Q: What are the target and the starting design, and how does the design sit?

A: The target is a NodB homology domain-containing protein from Alternaria, possibly just one domain of it: MSDSNHLGVPMCLEEFGLACDGSKWPPGFNTSATPRPRLGDVPYGKKFRSCTVENKLALTYDDGPSQWTPDLLDILKEHDAKATFFVSGIKLYDDLVNHRSEKTPAIIRRMYNEGHQIAGHTWSHPDMDQLDSQQRRHELIKGEIGFVDILGFFPTYMRPPYNICGAECQTDVGELGYHVVSVEAPAISQMA

The starting binder is a nanobody: EVQLLESGGGLVQAGDSLRLSCAASGRTFSNYIMGWFRQAPGKEREFVAAIGFLGSVTYYADSVKGRFTISRDNAKNTVYLQMNSLKPEDTAIYYCAAKLAPMGFNPPSPDSYDYWGQGTQVTVSS

Numbering is sequential along each chain, with no antibody scheme. Every structure and binding effect here is computed rather than measured.

The binder's CDR3 lies along target F153 and F154, with the backbones of P102 and G104 hydrogen bonding to F154 and M103 reaching toward target R36 and P37. In CDR2, binder F53 and L54 rest on target F29, and Y59 meets target Y112.

Q: The first trial changes I to T at position 33, F to P at 53, S to H at 56 and P to Y at 108. Does it bind more tightly?

A: Yes, it is predicted to, and it becomes the parent, the best design so far. The pose shifts. Binder T33 hydrogen bonds to the target's G152 backbone, which isoleucine's side chain cannot do. H56 bonds to target R100, D149 and R109, where serine had no steady contact. P53 keeps target V148 but leaves F29, and Y108 only grazes the target. The new polar contacts plausibly help, though no change is isolated.

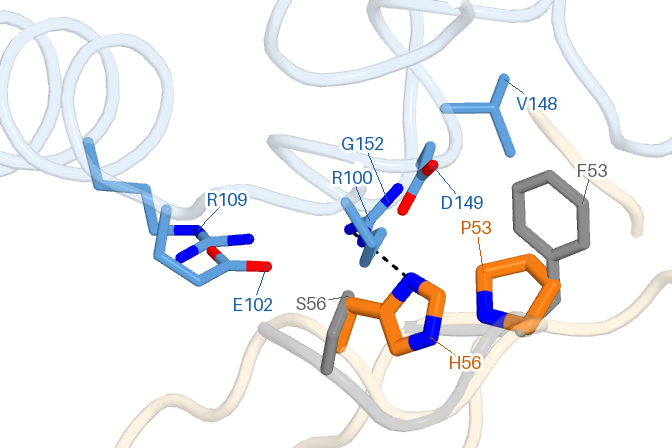
F to P at 53 and S to H at 56 near target R100, R109, V148 and D149, with old side chains gray, new ones orange and target residues blue. In every panel, a dashed line is a polar contact in that particular model; the description keeps to bonds found in a majority of the models.

Q: Characterise the effect of P to L at position 53 with V to L at 57.

A: Strongly unfavourable in the prediction, with no reliable pose. In the parent, P53 touches target V148, and V57 sits against target R109, I150 and L151. Leucine keeps the hydrophobic character, so shape or loop geometry may be the problem.

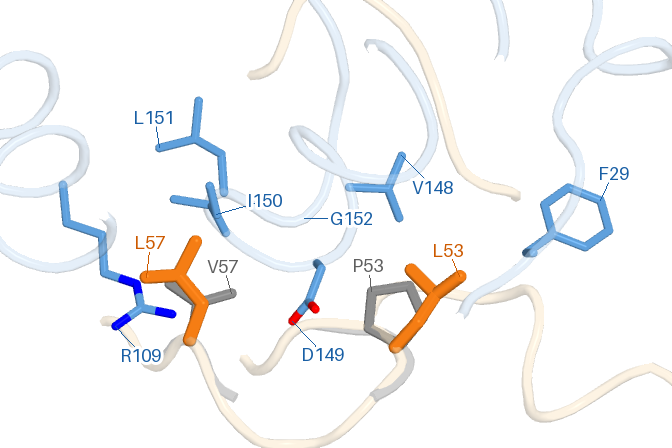
P to L at 53 and V to L at 57, overlaid on the parent's pose near target V148, I150 and L151.

Q: Would L to F at position 54, Y to I at 59, P to S at 102 and G to N at 104 be worth keeping?

A: No, predicted binding declines sharply. The binder moves to another patch, around target D63, W68 and D74. It gives up Y59's hydrogen bond to the target's L151 backbone, which isoleucine cannot supply, and the bonds from 102 and 104 to target F154. Losing these anchors together may explain the move.

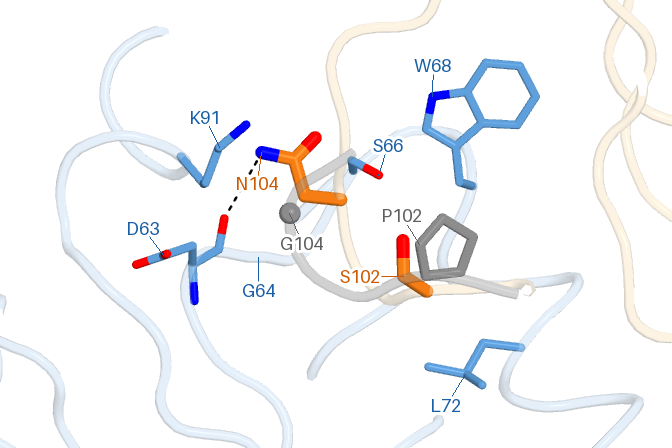
P to S at 102 and G to N at 104 in the variant's pose, near target D63, S66, W68 and L72.

Q: Does H to Q at position 56, V to W at 57, M to I at 103 and F to K at 105 give tighter binding?

A: No, modelled binding is far weaker, and the placement is uncertain. The parent's M103 nestles among target R36, P37, F154, T156 and Y178, while F105 lies on target F153. Branching at 103, charge at 105, bulk at 57 or loss of the histidine could each be responsible.

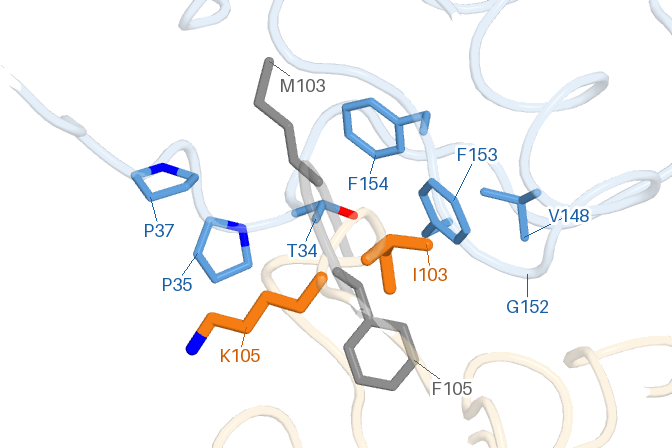
M to I at 103 and F to K at 105, overlaid on the parent's pose near target P37, F153 and F154.

Q: What is the effect of H to N at position 56 with M to P at 103?

A: Predicted binding suffers badly, and no convincing complex forms. Asparagine may not reproduce histidine's bonds to target R100 and D149. Proline lacks methionine's reach and constrains the backbone between the residues that bond to target F154.

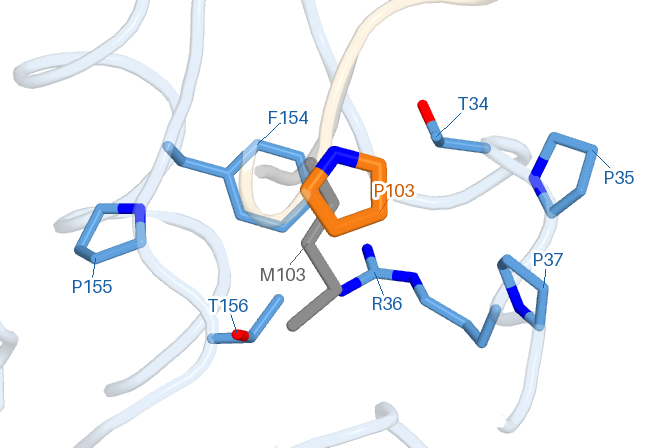
M to P at 103, beside target R36, P37, F154 and T156.

Q: Are N to M at position 31 and M to L at 103 worth adopting?

A: No, computed binding falls steeply, without a dependable pose. The parent's N31 touches target F29. Even leucine may fit poorly where the slender, flexible M103 lies, although the change at 31 prevents a firm conclusion.

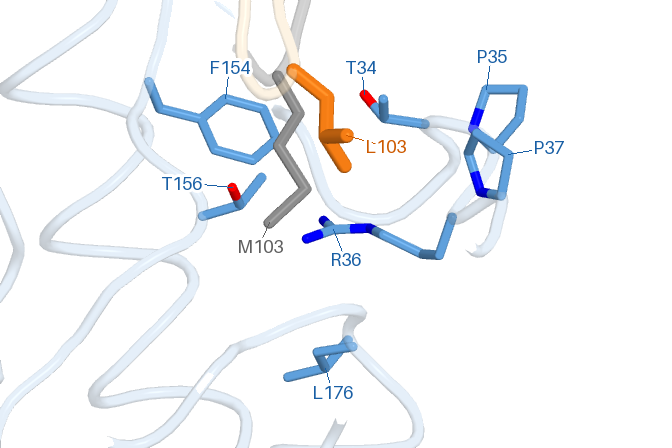
M to L at 103, beside target R36, P37, F154 and L176.

Q: Is binding tighter with T to W at position 33, G to T at 52, L to S at 54 and P to K at 102?

A: No, it is expected to be much weaker, and the binder has no clear placement. Binder T33 and G52 both lie close to target G152, so larger residues could crowd it. Serine also offers less surface than L54 did against target D149, and lysine puts a charge where P102 met target F153.

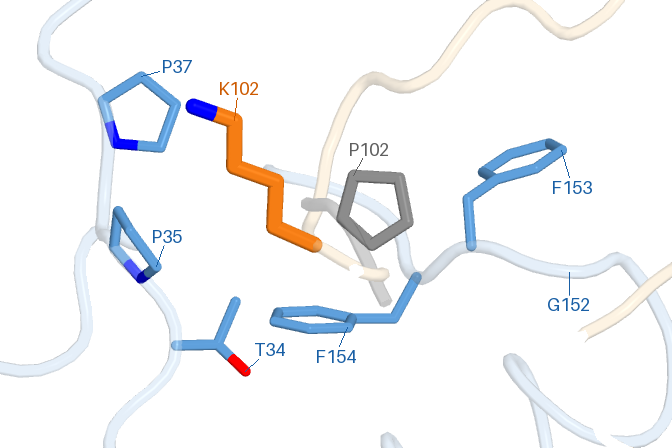
P to K at 102, overlaid on the parent's pose near target P35, F153 and F154.

Q: Characterise V to F at position 57, G to R at 104, N to D at 106 and P to L at 107.

A: Very unfavourable in the model, which settles on no pose. Binder G104 bonds to target F154 through its backbone, and P107 rests on target Y112 and F153. Replacing a glycine and a proline may reshape CDR3, while phenylalanine may overfill V57's place. N106 had only brushed Y112.

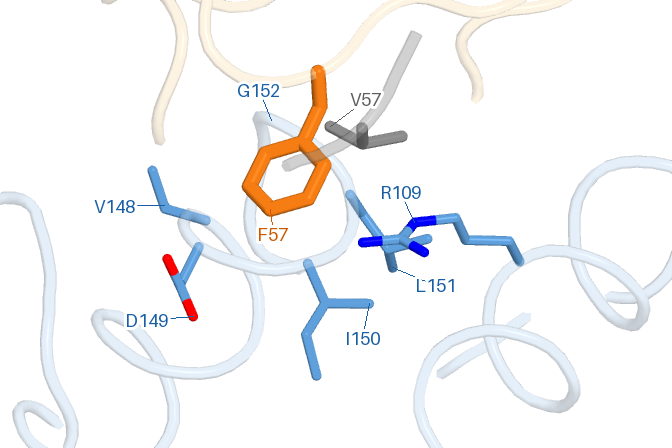
V to F at 57, beside target R109, I150 and L151.

Q: Would P to K at position 53 and H to E at 56 be worth keeping?

A: No, predicted binding drops heavily, and the pose is unresolved. Lysine brings a charge to P53's contact with the hydrophobic target V148. Glutamate might suit target R100, but could be repelled by target D149, which histidine also bonds to.

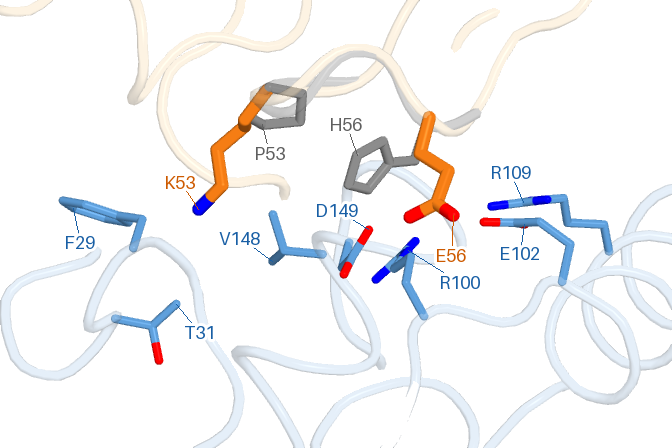
P to K at 53 and H to E at 56, overlaid on the parent's pose near target R100, V148 and D149.

Q: Do N to A at position 31, P to I at 102, F to L at 105 and Y to V at 108 tighten binding?

A: No, the prediction is far weaker, with no trustworthy pose. Binder P102 and F105 both lie against target F153, so that packing may be disturbed. N31's contact with target F29 and Y108's glancing one with target Y112 are also at stake.

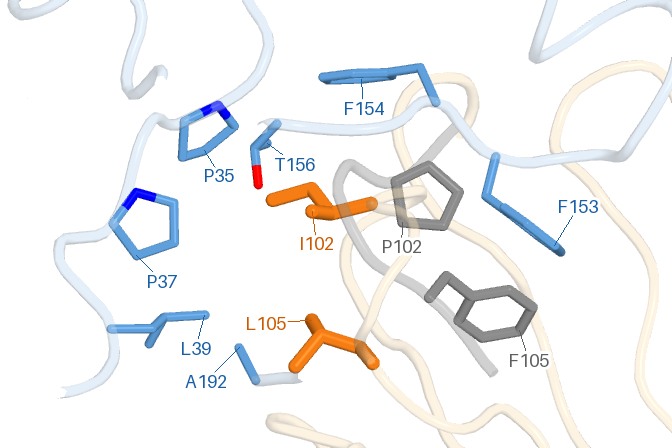
P to I at 102 and F to L at 105, near target P35, F153 and F154.

Q: What do P to V at position 107 and Y to I at 108 do?

A: Computed binding suffers greatly, and the placement becomes unreliable. Y108 has little contact to lose, which points tentatively to P107. Its ring fits against target Y112 and F153 and may also hold the loop's shape.

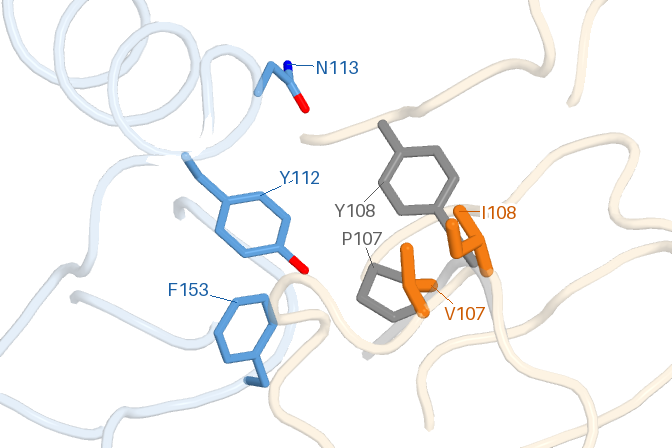
P to V at 107 and Y to I at 108, overlaid on the parent's pose near target Y112, N113 and F153.

Q: Are T to E at position 33 and A to S at 101 worth keeping?

A: Not especially; predicted binding barely changes, so the parent stays. Binder 33 loses its bond to target G152, and 101 leaves target F29 and V148. Binder P53 and L54 pick up F29, and H56 trades its bond to target R109 for one to the D149 backbone, which may compensate.

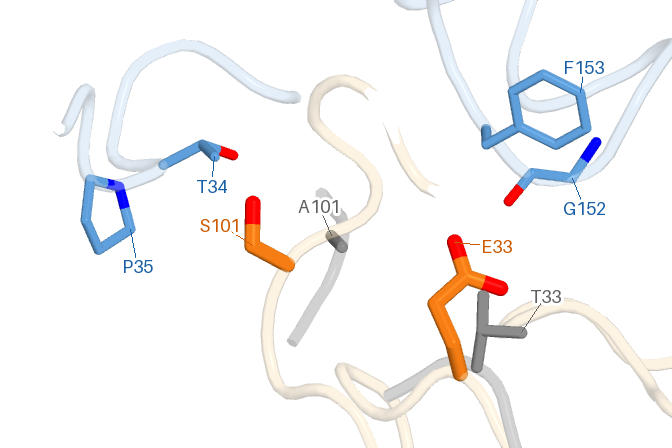
T to E at 33 and A to S at 101 in the variant's pose, near target T34, P35, G152 and F153.

Q: Does N to K at position 31 with L to M at 100 bind more tightly?

A: Yes, in the prediction, and it becomes the parent. Binder K31 touches target F29 as asparagine did, and neither residue at 100 makes steady contact. The contacts do not explain the gain.

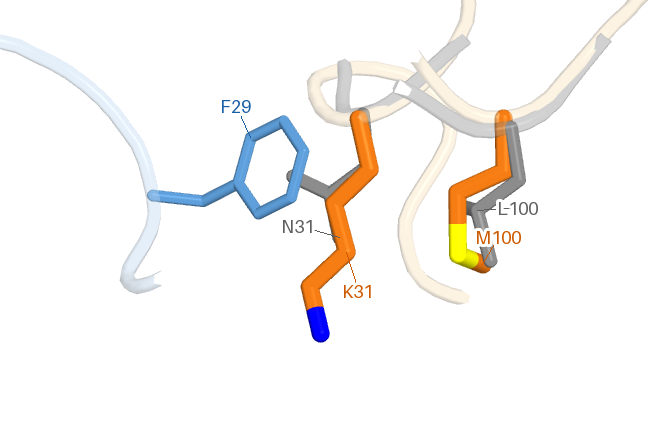
N to K at 31 and L to M at 100, with target F29.

Q: Characterise M to I at position 100 with P to G at 102.

A: Favourable: modelled binding improves, and both are carried forward. Binder I100 now reaches target T34. G102 gives up proline's contact with target F153 but keeps the backbone bond to F154. Binder N106 gains a hydrogen bond to target Y112, and Y108 settles against it. Glycine may let the loop seat better, though isoleucine could equally be responsible.

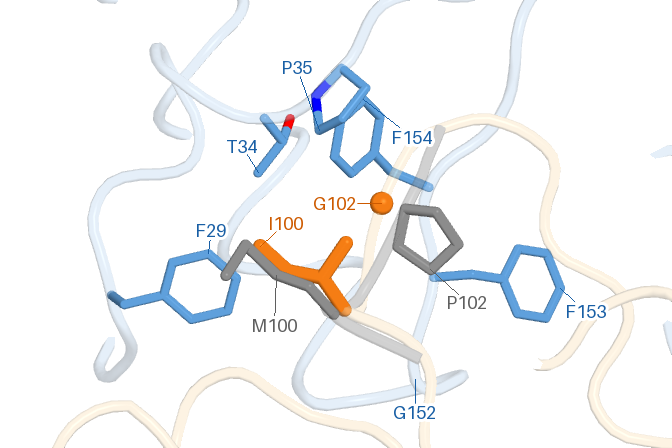
M to I at 100 and P to G at 102, near target T34, F153 and F154.

Q: Would Y to F at position 59 and G to L at 102 be worth adopting?

A: No, expected binding declines severely, with no credible pose. Phenylalanine lacks the hydroxyl through which Y59 bonds to the target's L151 backbone. Leucine may also disturb the way G102 pairs with target F154.

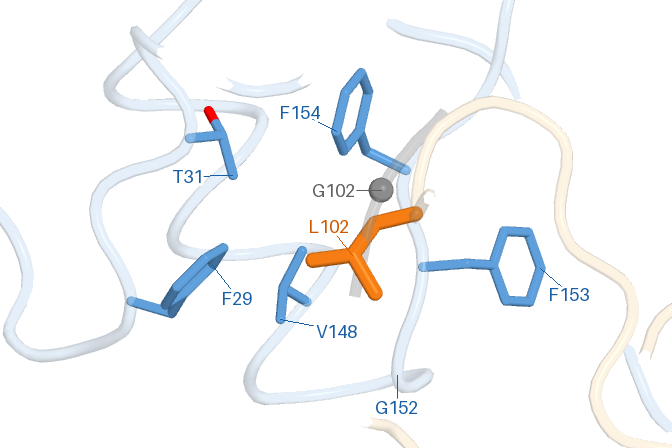
G to L at 102, near target V148, F153 and F154.

Q: Is binding tighter with F to Y at position 105 and N to Y at 106?

A: No, it is predicted to be far weaker. Binder Y105 still lies on target F153, but Y106 loses asparagine's hydrogen bond to target Y112. Binder P107 also leaves Y112, and Y108 loses a bond to target N113. The larger residue at 106 may push this stretch away, though 105 could contribute.

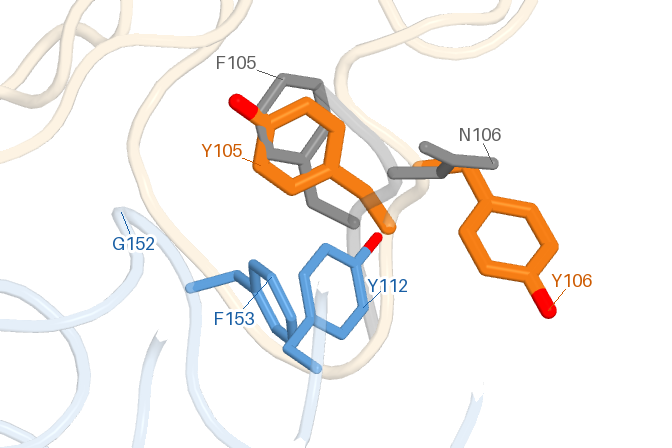
F to Y at 105 and N to Y at 106, near target Y112 and F153.

Q: Which design is best overall?

A: The one from trial 14, predicted to bind far better than the start, with a confidently modelled interface: EVQLLESGGGLVQAGDSLRLSCAASGRTFSKYTMGWFRQAPGKEREFVAAIGPLGHVTYYADSVKGRFTISRDNAKNTVYLQMNSLKPEDTAIYYCAAKIAGMGFNPYSPDSYDYWGQGTQVTVSS

It carries K31, T33, P53, H56, I100, G102 and Y108 as its changes.

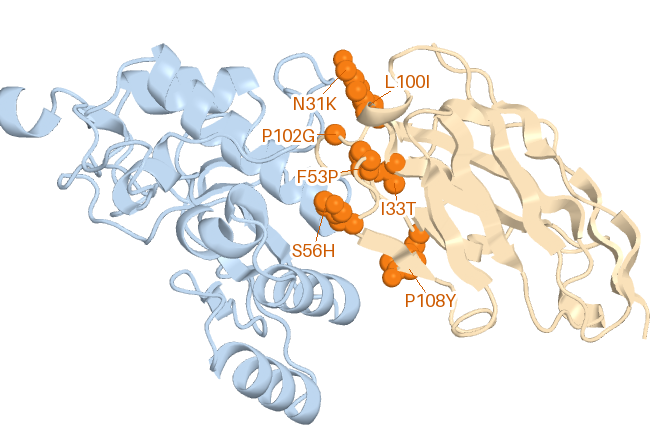
The final complex, target pale blue and binder pale orange, with side chains that differ from the start as orange spheres.

Q: What does this target want from a binder?

A: The predictions favor a CDR3 whose backbone pairs with target F154, with glycine at binder positions 102 and 104 and a flexible methionine at 103 reaching toward target P37 and Y178. They favor aromatic F105 on target F153, and N106, P107 and Y108 around target Y112.

In CDR2, they favor compact P53 and V57 against the target's V148 to L151 stretch, H56 as a polar partner for target D149 and R109, and Y59's hydroxyl on the L151 backbone. Binder 33 and 101 appear more tolerant.

They argue against enlarging 57, placing long or branched side chains at 102, and replacing H56, Y59, M103, N106 or P107. Since every trial combines changes, these preferences for individual positions remain inferences.